The starting design was a 119-residue nanobody set against large ribosomal subunit protein bL17 from Rubrobacter xylanophilus. All structures and outcomes described here were computed, and none was measured in a laboratory.

Target sequence: MRHAKRGRKLGRDAAHRNLMLGTMAGQLITHGRIKTTEAKAKELRGVVDRLINIAKRDDLHARRQAVKVLKDKRVVRHLFEEVAPDLDDRTSGYTRILKLGPRQGDGAEQVYLELVNHRVE

Starting nanobody: QVQLVESGGGMVQPGGSLRLSCAASGFTIRKHWMSWVRRAPGKGPEWVSYIKSYDGETLYADSVKGRFTISRDNAKNTLYLQMNSLKPEDTALYYCARLFYWTREPKYWGQGTQVTVSS

Modelled complex:
């Protein structure tokens, strides 16, 4: 008996997850803060850190790389021209997680994930 | 590392003109919202003008509109404020500021340059 291809199933799952993370990254970049689960925030942090580091190069290749993730050119322009320049004082740690406690229903830990330059510290 | 050094202040009679300069180092001025902010004796800070990152759109406080012009020279990494038709109420310590994107509040300030308008 033939087994189902795990690579195709994993590829579809990865594509769905990457789209979700790209959409959430766009929301974070646009608003400076989002509310989500702690698990999603930890995954998103990696995507956002990579995007901000890409944006610090400020060239056409970097902008094209960011478009592949964010899809929306207006969000990419915002990242490159507003958000990333204001984070030039660091090379990592661009976000912070603020815990909000378990949500009703499934008890998942809710958090704000926010850009560290979203407010004066 | 980030430094802003203002210059060009001085004493001038009412109706006179001055040009302030702000030499920026440690960052690329074109990439940031920049501002002139002034502090008159005994008063808190008052924003004077902004210039937006990249496209360079400018905004002015009503009190200076038509008399002051903010500009930048990206090649020299320098911000300017051309002040014309100066009035005694323009007397203040003028600061060049780099702003937080989200809040438009100063993140970095220079030492300031004094402008005094009197007879």
């Amino acid at each position: 008996m033939r087994h189902a291809k795990r690579g195709r199933k994993l590829g579809r799952d990865a594509a769905h997850r990457n789209l979700m993370l790209g959409t959430m990254a766009g929301q974070l970049i646009t608003h400076g803060r989002i509310k989500t689960t702690e698990a999603k925030a930890k995954e998103l942090r990696g995507v956002v850190d990579r995007l901000i580091n890409i944006a610090k190069r400020d060239d056409l290749h970097a902008r094209r790389q960011a478009v592949k993730v964010l899809k929306d050119k207006r969000v990419v322009r915002h990242l490159f021209e507003e958000v990333a320049p204001d984070l030039d004082d660091r090379t990592s740690g661009y976000t912070r997680i603020l815990k909000l406690g378990p949500r009703q229903g499934d008890g998942a830990e809710q958090v704000y994930l926010e850009l560290v330059n979203h407010r004066v510290e | 590392q980030v430094q802003l050094v203002e210059s060009g202040g001085g004493m001038v009679q009412p109706g006179g003109s001055l040009r302030l300069s702000c030499a920026a180092s440690g960052f690329t001025i074109r990439k940031h919202w920049m501002s002139w902010v002034r502090r008159a004796p005994g008063k808190g800070p008052e924003w004077v003008s902004y210039i937006k990152s990249y496209d360079g759109e400018t905004l002015y406080a009503d009190s200076v509109k038509g008399r002051f012009t903010i500009s930048r020279d990206n090649a020299k990494n320098t911000l300017y404020l051309q002040m014309n038709s100066l009035k005694p109420e323009d007397t203040a310590l003028y600061y060049c500021a780099r702003l937080f994107y989200w809040t438009r509040e100063p993140k970095y300030w220079g030492q300031g340059t004094q402008v005094t308008v009197s007879s």

Residues are numbered sequentially along each chain, not by an antibody scheme. The nanobody sat on a largely helical, acidic patch. In CDR1, H32 lay against target P85 and W33 hydrogen-bonded to target E82. In CDR2, S53 bonded to target E82 and the E81 backbone, and Y54 to target D58.

In CDR3, R98 and K107 formed salt bridges among the target's D86, D88 and D89. Binder F100 touched target V120, binder Y101 bonded to target H78 and D86, and binder W102 rested on a surface that included target H31, G32 and L115. Each step was made from the best design so far, called the reference, and compared with it.

Step 1 combined S53K and W102S, which rendered the binder far less sticky toward the target in the prediction. S53 had bonded to target E81 and E82, and W102 had supplied a broad aromatic face. The variant could not be placed on the target with confidence, so its contacts were unknown. Crowding by lysine and loss of the ring were both plausible causes, but neither mutation was tested alone. Both were discarded.

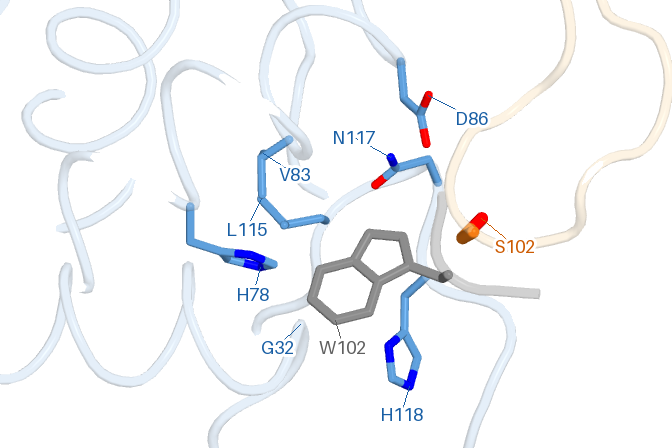
W102S is shown near target G32, H78, L115 and N117, with the old side chain gray, the new one orange and target residues blue. Dashes in these pictures mark polar contacts in a single prediction; the discussion ignores those that don't recur across predictions.

Step 2 made K31R in CDR1, and predicted binding strength was higher than for the reference. The lysine had only grazed target D58, E81 and P85. Arginine hydrogen-bonded to the target backbone at A55, K56 and F80 and lay against P85. Its guanidinium group keeps the positive charge while donating hydrogen bonds over a wider span, which probably suited these backbone carbonyls. K31R was carried forward.

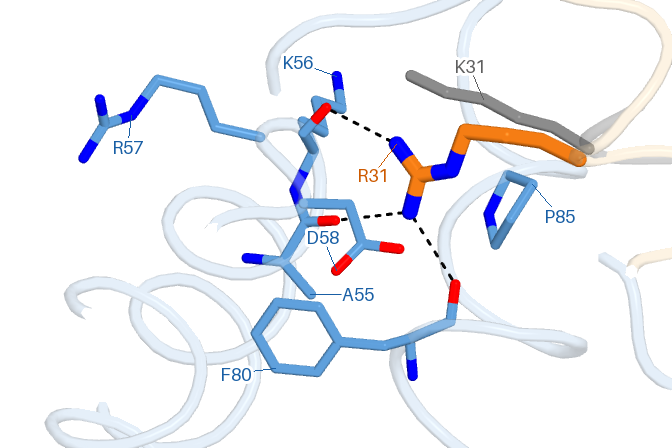
K31R is shown with target A55, K56, D58, F80 and P85.

Step 3, Y101N in CDR3, gave a variant predicted to be a stronger binder than the reference. Tyrosine had bonded to target H78 and touched E82, V83 and D86. Asparagine bonded instead to the backbone of target E81, while keeping the E82 contact and its own backbone bond to D86. Elsewhere, binder R30 gained a salt bridge to target D58, although binder W33 and S53 each lost a hydrogen bond. The shorter side chain may have let the loops settle more comfortably. Y101N was kept.

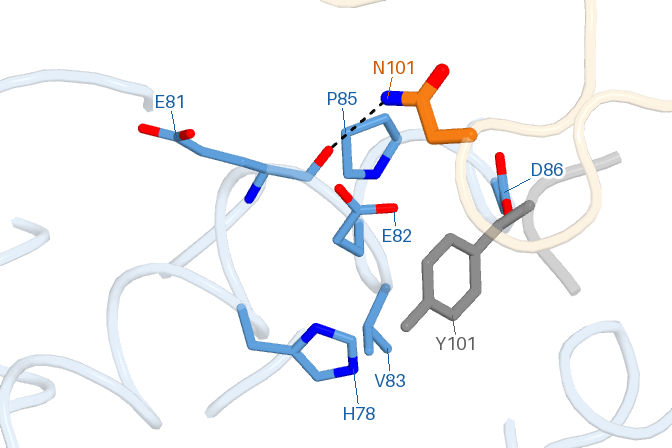
Y101N is shown with target H78, E81, E82 and D86.

In step 4 the binder underwent H32L and F100Y, and its complex was expected to form less readily. Leucine lay on target P85 as histidine had, and tyrosine lay on target D86 as phenylalanine had. Such similar contacts did not explain the decline, and this step alone could not assign it to either mutation. The reference stood.

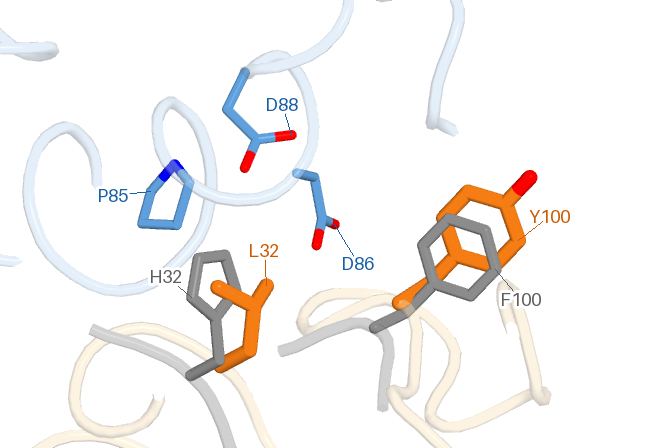
H32L and F100Y are shown with target P85, D86 and D88.

For step 5 the mutation was H32K, and the computed verdict was greatly weakened binding. Lysine kept the histidine's contact with target P85, adding a bond to its backbone and a salt bridge to target D88. However, binder R31 came away from target D58, and binder K107 lost its bond to the target D86 backbone. These losses hardly accounted for so large a drop, but the lesson was that a new salt bridge need not improve an interface. H32 stayed.

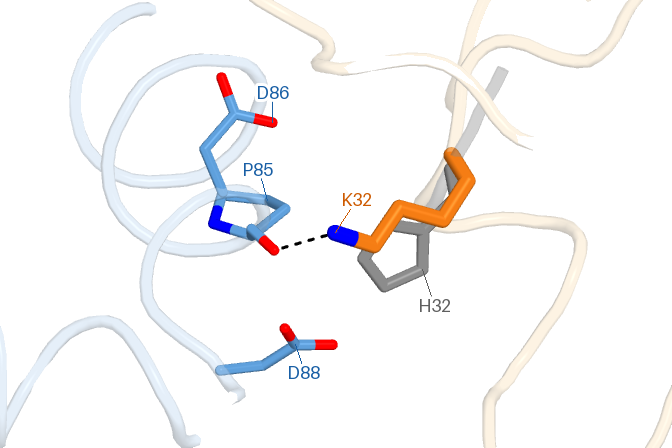
H32K is shown with target P85, D86 and D88.

When it came to N101R in step 6, predicted binding got worse. Arginine formed a salt bridge with target E82 but gave up the asparagine's hydrogen bonds to E81 and D86. Its neighbours suffered too: binder F100 left target D86, and binder W102 left target H78 and V83. The long side chain seemed to unsettle CDR3 despite its complementary charge, and it was not kept.

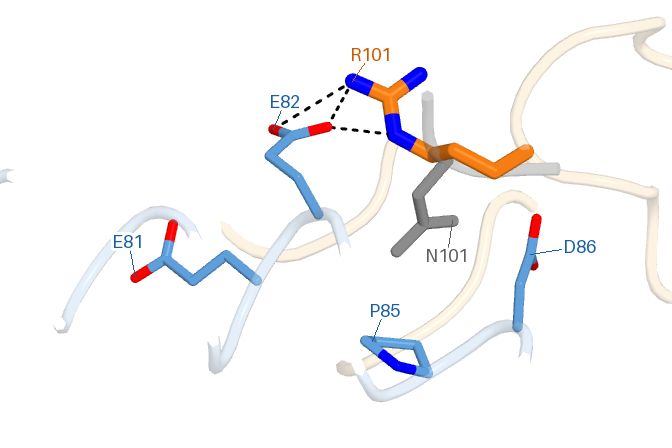
N101R is shown with target E81, E82 and D86.

In step 7, H32L alone left the modelled binder less sticky toward the target. Leucine again preserved the contact with target P85, but binder R30 and R31 both lost hold of target D58. This mutation was therefore enough to cause a decline like that in step 4, suggesting that histidine offered more than a surface against proline. The reference was unchanged.

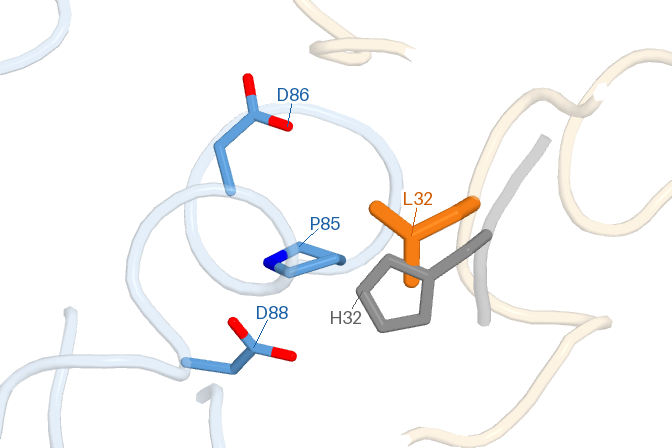
H32L is shown with target P85, D86 and D88.

Step 8 made F100Y alone, and computed binding strength was about level with the reference. Tyrosine retained the ring's contact with target D86 and also reached target V120. The position apparently tolerated a hydroxyl without profiting from it, and the mutation was not adopted at this step.

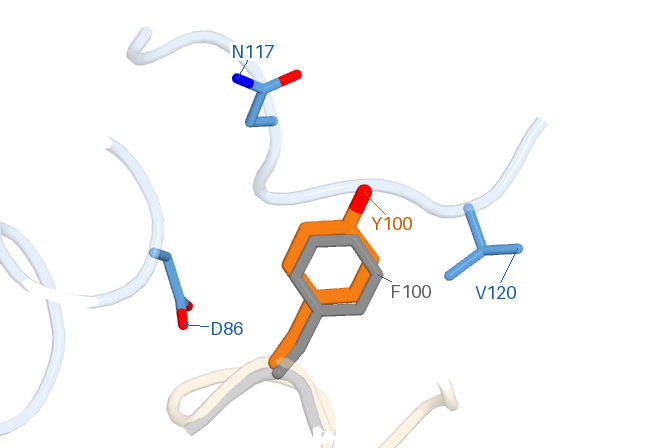
F100Y is shown with target D86, N117 and V120.

Step 9 paired Y54F with F100Y, giving a stronger predicted binder than the reference. Without its hydroxyl, binder residue 54 lost the hydrogen bond to target D58, but the ring stayed against D58 and E81 and now met P85 as well. Binder Y100 again touched target D86 and V120. CDR1 also rearranged its contacts: R31 traded its bonds to the target backbone at A55 and F80 for a salt bridge with target D88, to which binder H32 now hydrogen-bonded.

Because F100Y alone had been neutral, the gain pointed to Y54F, either by itself or in cooperation with Y100. Releasing the bond to target D58 may have freed the ring to find a better seat. Both mutations entered the reference.

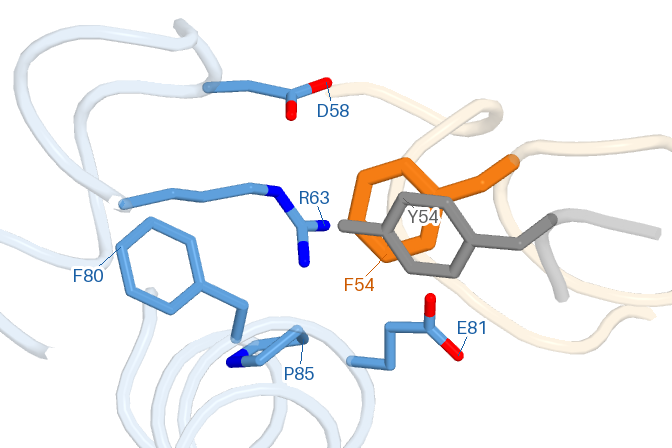
Y54F is shown with target D58, E81 and P85.

When the binder underwent the reversion N101Y in step 10, its complex was predicted to form far less readily. Tyrosine recovered its bond to target H78 at the expense of the bond to the E81 backbone. Contacts also lapsed between binder H32 and target D88, binder F54 and target P85, and binder R98 and target D89. Together with steps 3 and 6, this suggested that bulk at position 101 disturbed other parts of the interface. N101 remained.

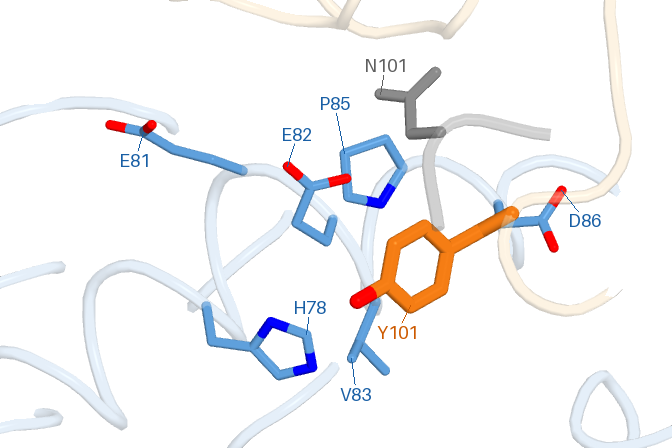
N101Y is shown with target H78, E81, E82 and D86.

The mutation in step 11 was R31Y, and the prediction was weaker binding than the reference. Tyrosine leaned on target D58 but could not replace the arginine's salt bridge to target D88. Binder R98 switched from target D89 to D88, and binder Y108 also lost its bond to D89. A neutral ring seemed a poorer match than arginine for these acidic surroundings, and R31 was retained.

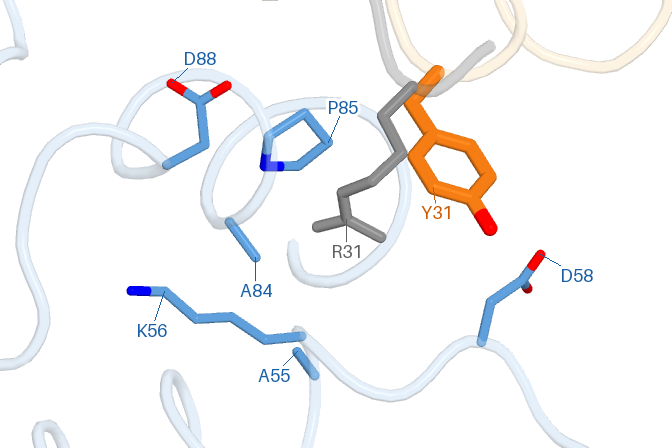
R31Y is shown with target D58, P85 and D88.

As for H32V in step 12, modelled binding got worse. Histidine had touched target P85 and D88 and hydrogen-bonded to the latter, whereas valine scarcely reached P85. Binder R31 also lost its salt bridge to target D88. Valine was probably too short and too nonpolar to do the histidine's work, and it was dropped.

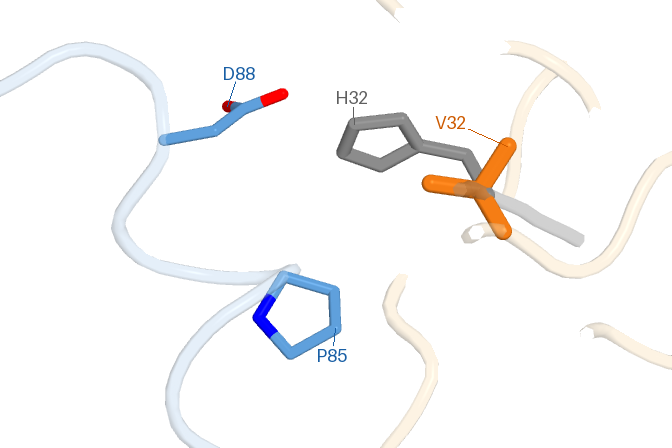
H32V is shown with target P85 and D88.

In step 13, R98N made the binder less sticky in the prediction. Arginine had formed a salt bridge with target D89, but asparagine found no lasting partner, and binder Y108 lost its bond to the same aspartate. Engaging this acidic loop likely called for the arginine's length, its charge or both. R98 was kept.

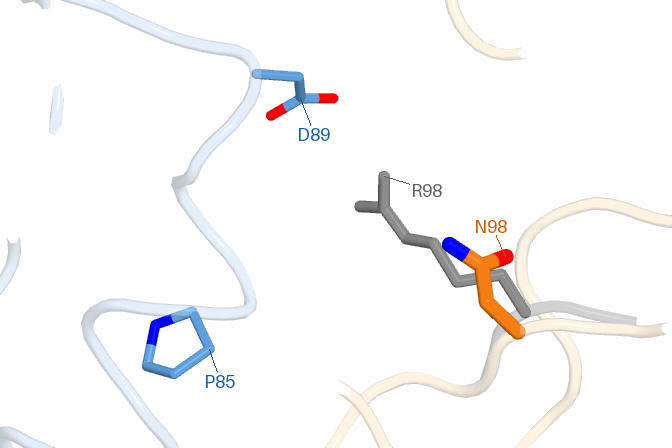
R98N is shown with target P85 and D89.

Step 14 joined F54I with N101Y, and expected binding strength was far lower than for the reference. Isoleucine only brushed target E81, where phenylalanine had covered D58, E81 and P85. Tyrosine again exchanged the bond to target E81 for one to H78, and binder R30 and R31 lost their salt bridges. Since N101Y alone had already caused a large drop, the cost of F54I could not be separated out. Neither was adopted.

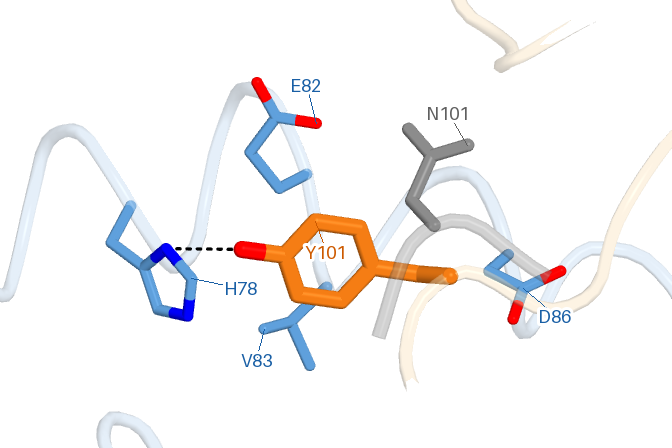
N101Y is shown with target H78, E82, V83 and D86, with the old binder laid onto the new pose.

Step 15, T103I in CDR3, produced a weaker predicted binder than the reference. Threonine had made only glancing contact with target V120, and isoleucine made no consistent contact with the target. The contacts left this result unexplained, and T103 stayed.

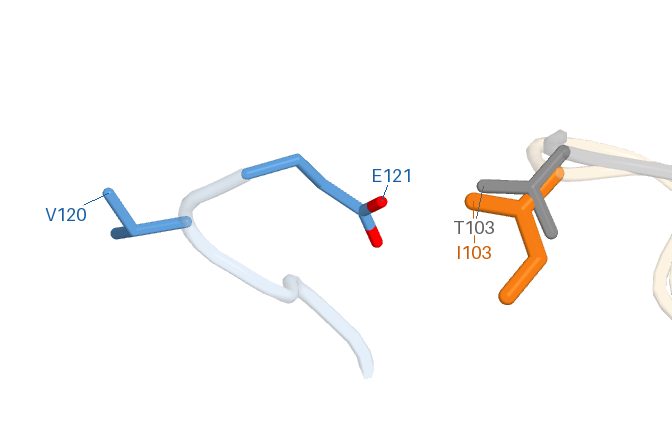
T103I is shown with target V120 and E121.

With H32Y in step 16, the complex was expected to form less readily. Tyrosine still lay on target P85 and bonded to D88, and it added a bond to the P85 backbone. Yet binder R31 lost target D88, binder F54 left target P85, and binder R98 moved from target D89 to D88. A new salt bridge from binder E105 to target R119 did not make up the difference. The larger ring may have displaced its neighbours, and the mutation was discarded.

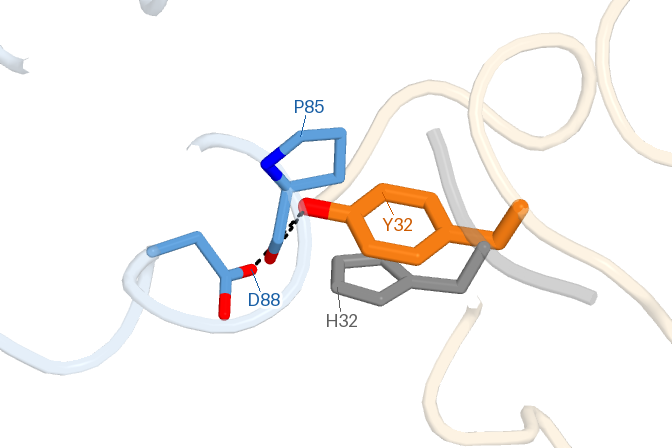
H32Y is shown with target P85 and D88.

The best design overall was the one from step 9, carrying K31R, Y54F, F100Y and Y101N. It was predicted to bind far better than the starting nanobody, and its interface was modelled with confidence.

Final nanobody: QVQLVESGGGMVQPGGSLRLSCAASGFTIRRHWMSWVRRAPGKGPEWVSYIKSFDGETLYADSVKGRFTISRDNAKNTLYLQMNSLKPEDTALYYCARLYNWTREPKYWGQGTQVTVSS

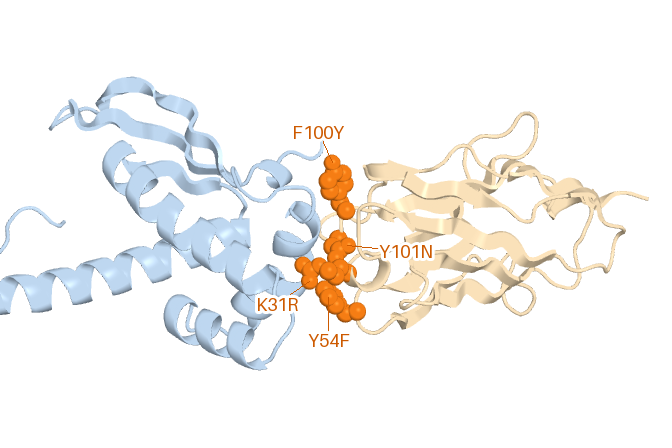
The whole final complex is shown with the target pale blue, the binder pale orange and the side chains that differ from the start as orange spheres.

Taken together, the predictions favored a binder that met the target's aspartates with well-placed positive charges and hydrogen-bond donors. Binder R30 faced target D58, binder R31 and H32 faced target D88, and binder R98, K107 and Y108 faced target D89. Arginine did better than lysine or tyrosine at binder position 31, and better than asparagine at 98. At 32, histidine did better than leucine, lysine, valine and tyrosine, perhaps because it alone combined a compact ring with polarity.

The predictions also favored phenylalanine at binder position 54, against target D58, E81 and P85, and a small, polar asparagine at 101, bonded to the target E81 backbone. Position 100 accepted phenylalanine or tyrosine. Binder W102 covered target H31, G32, H78, V83 and L115, although its contribution was never isolated. The changes to avoid were bulky residues at 101, the tested replacements of H32, isoleucine at 103 and the pairing of S53K with W102S. Even on this acidic surface, adding positive charge at 32 or 101 lowered predicted binding, with each new salt bridge coming at the cost of contacts elsewhere.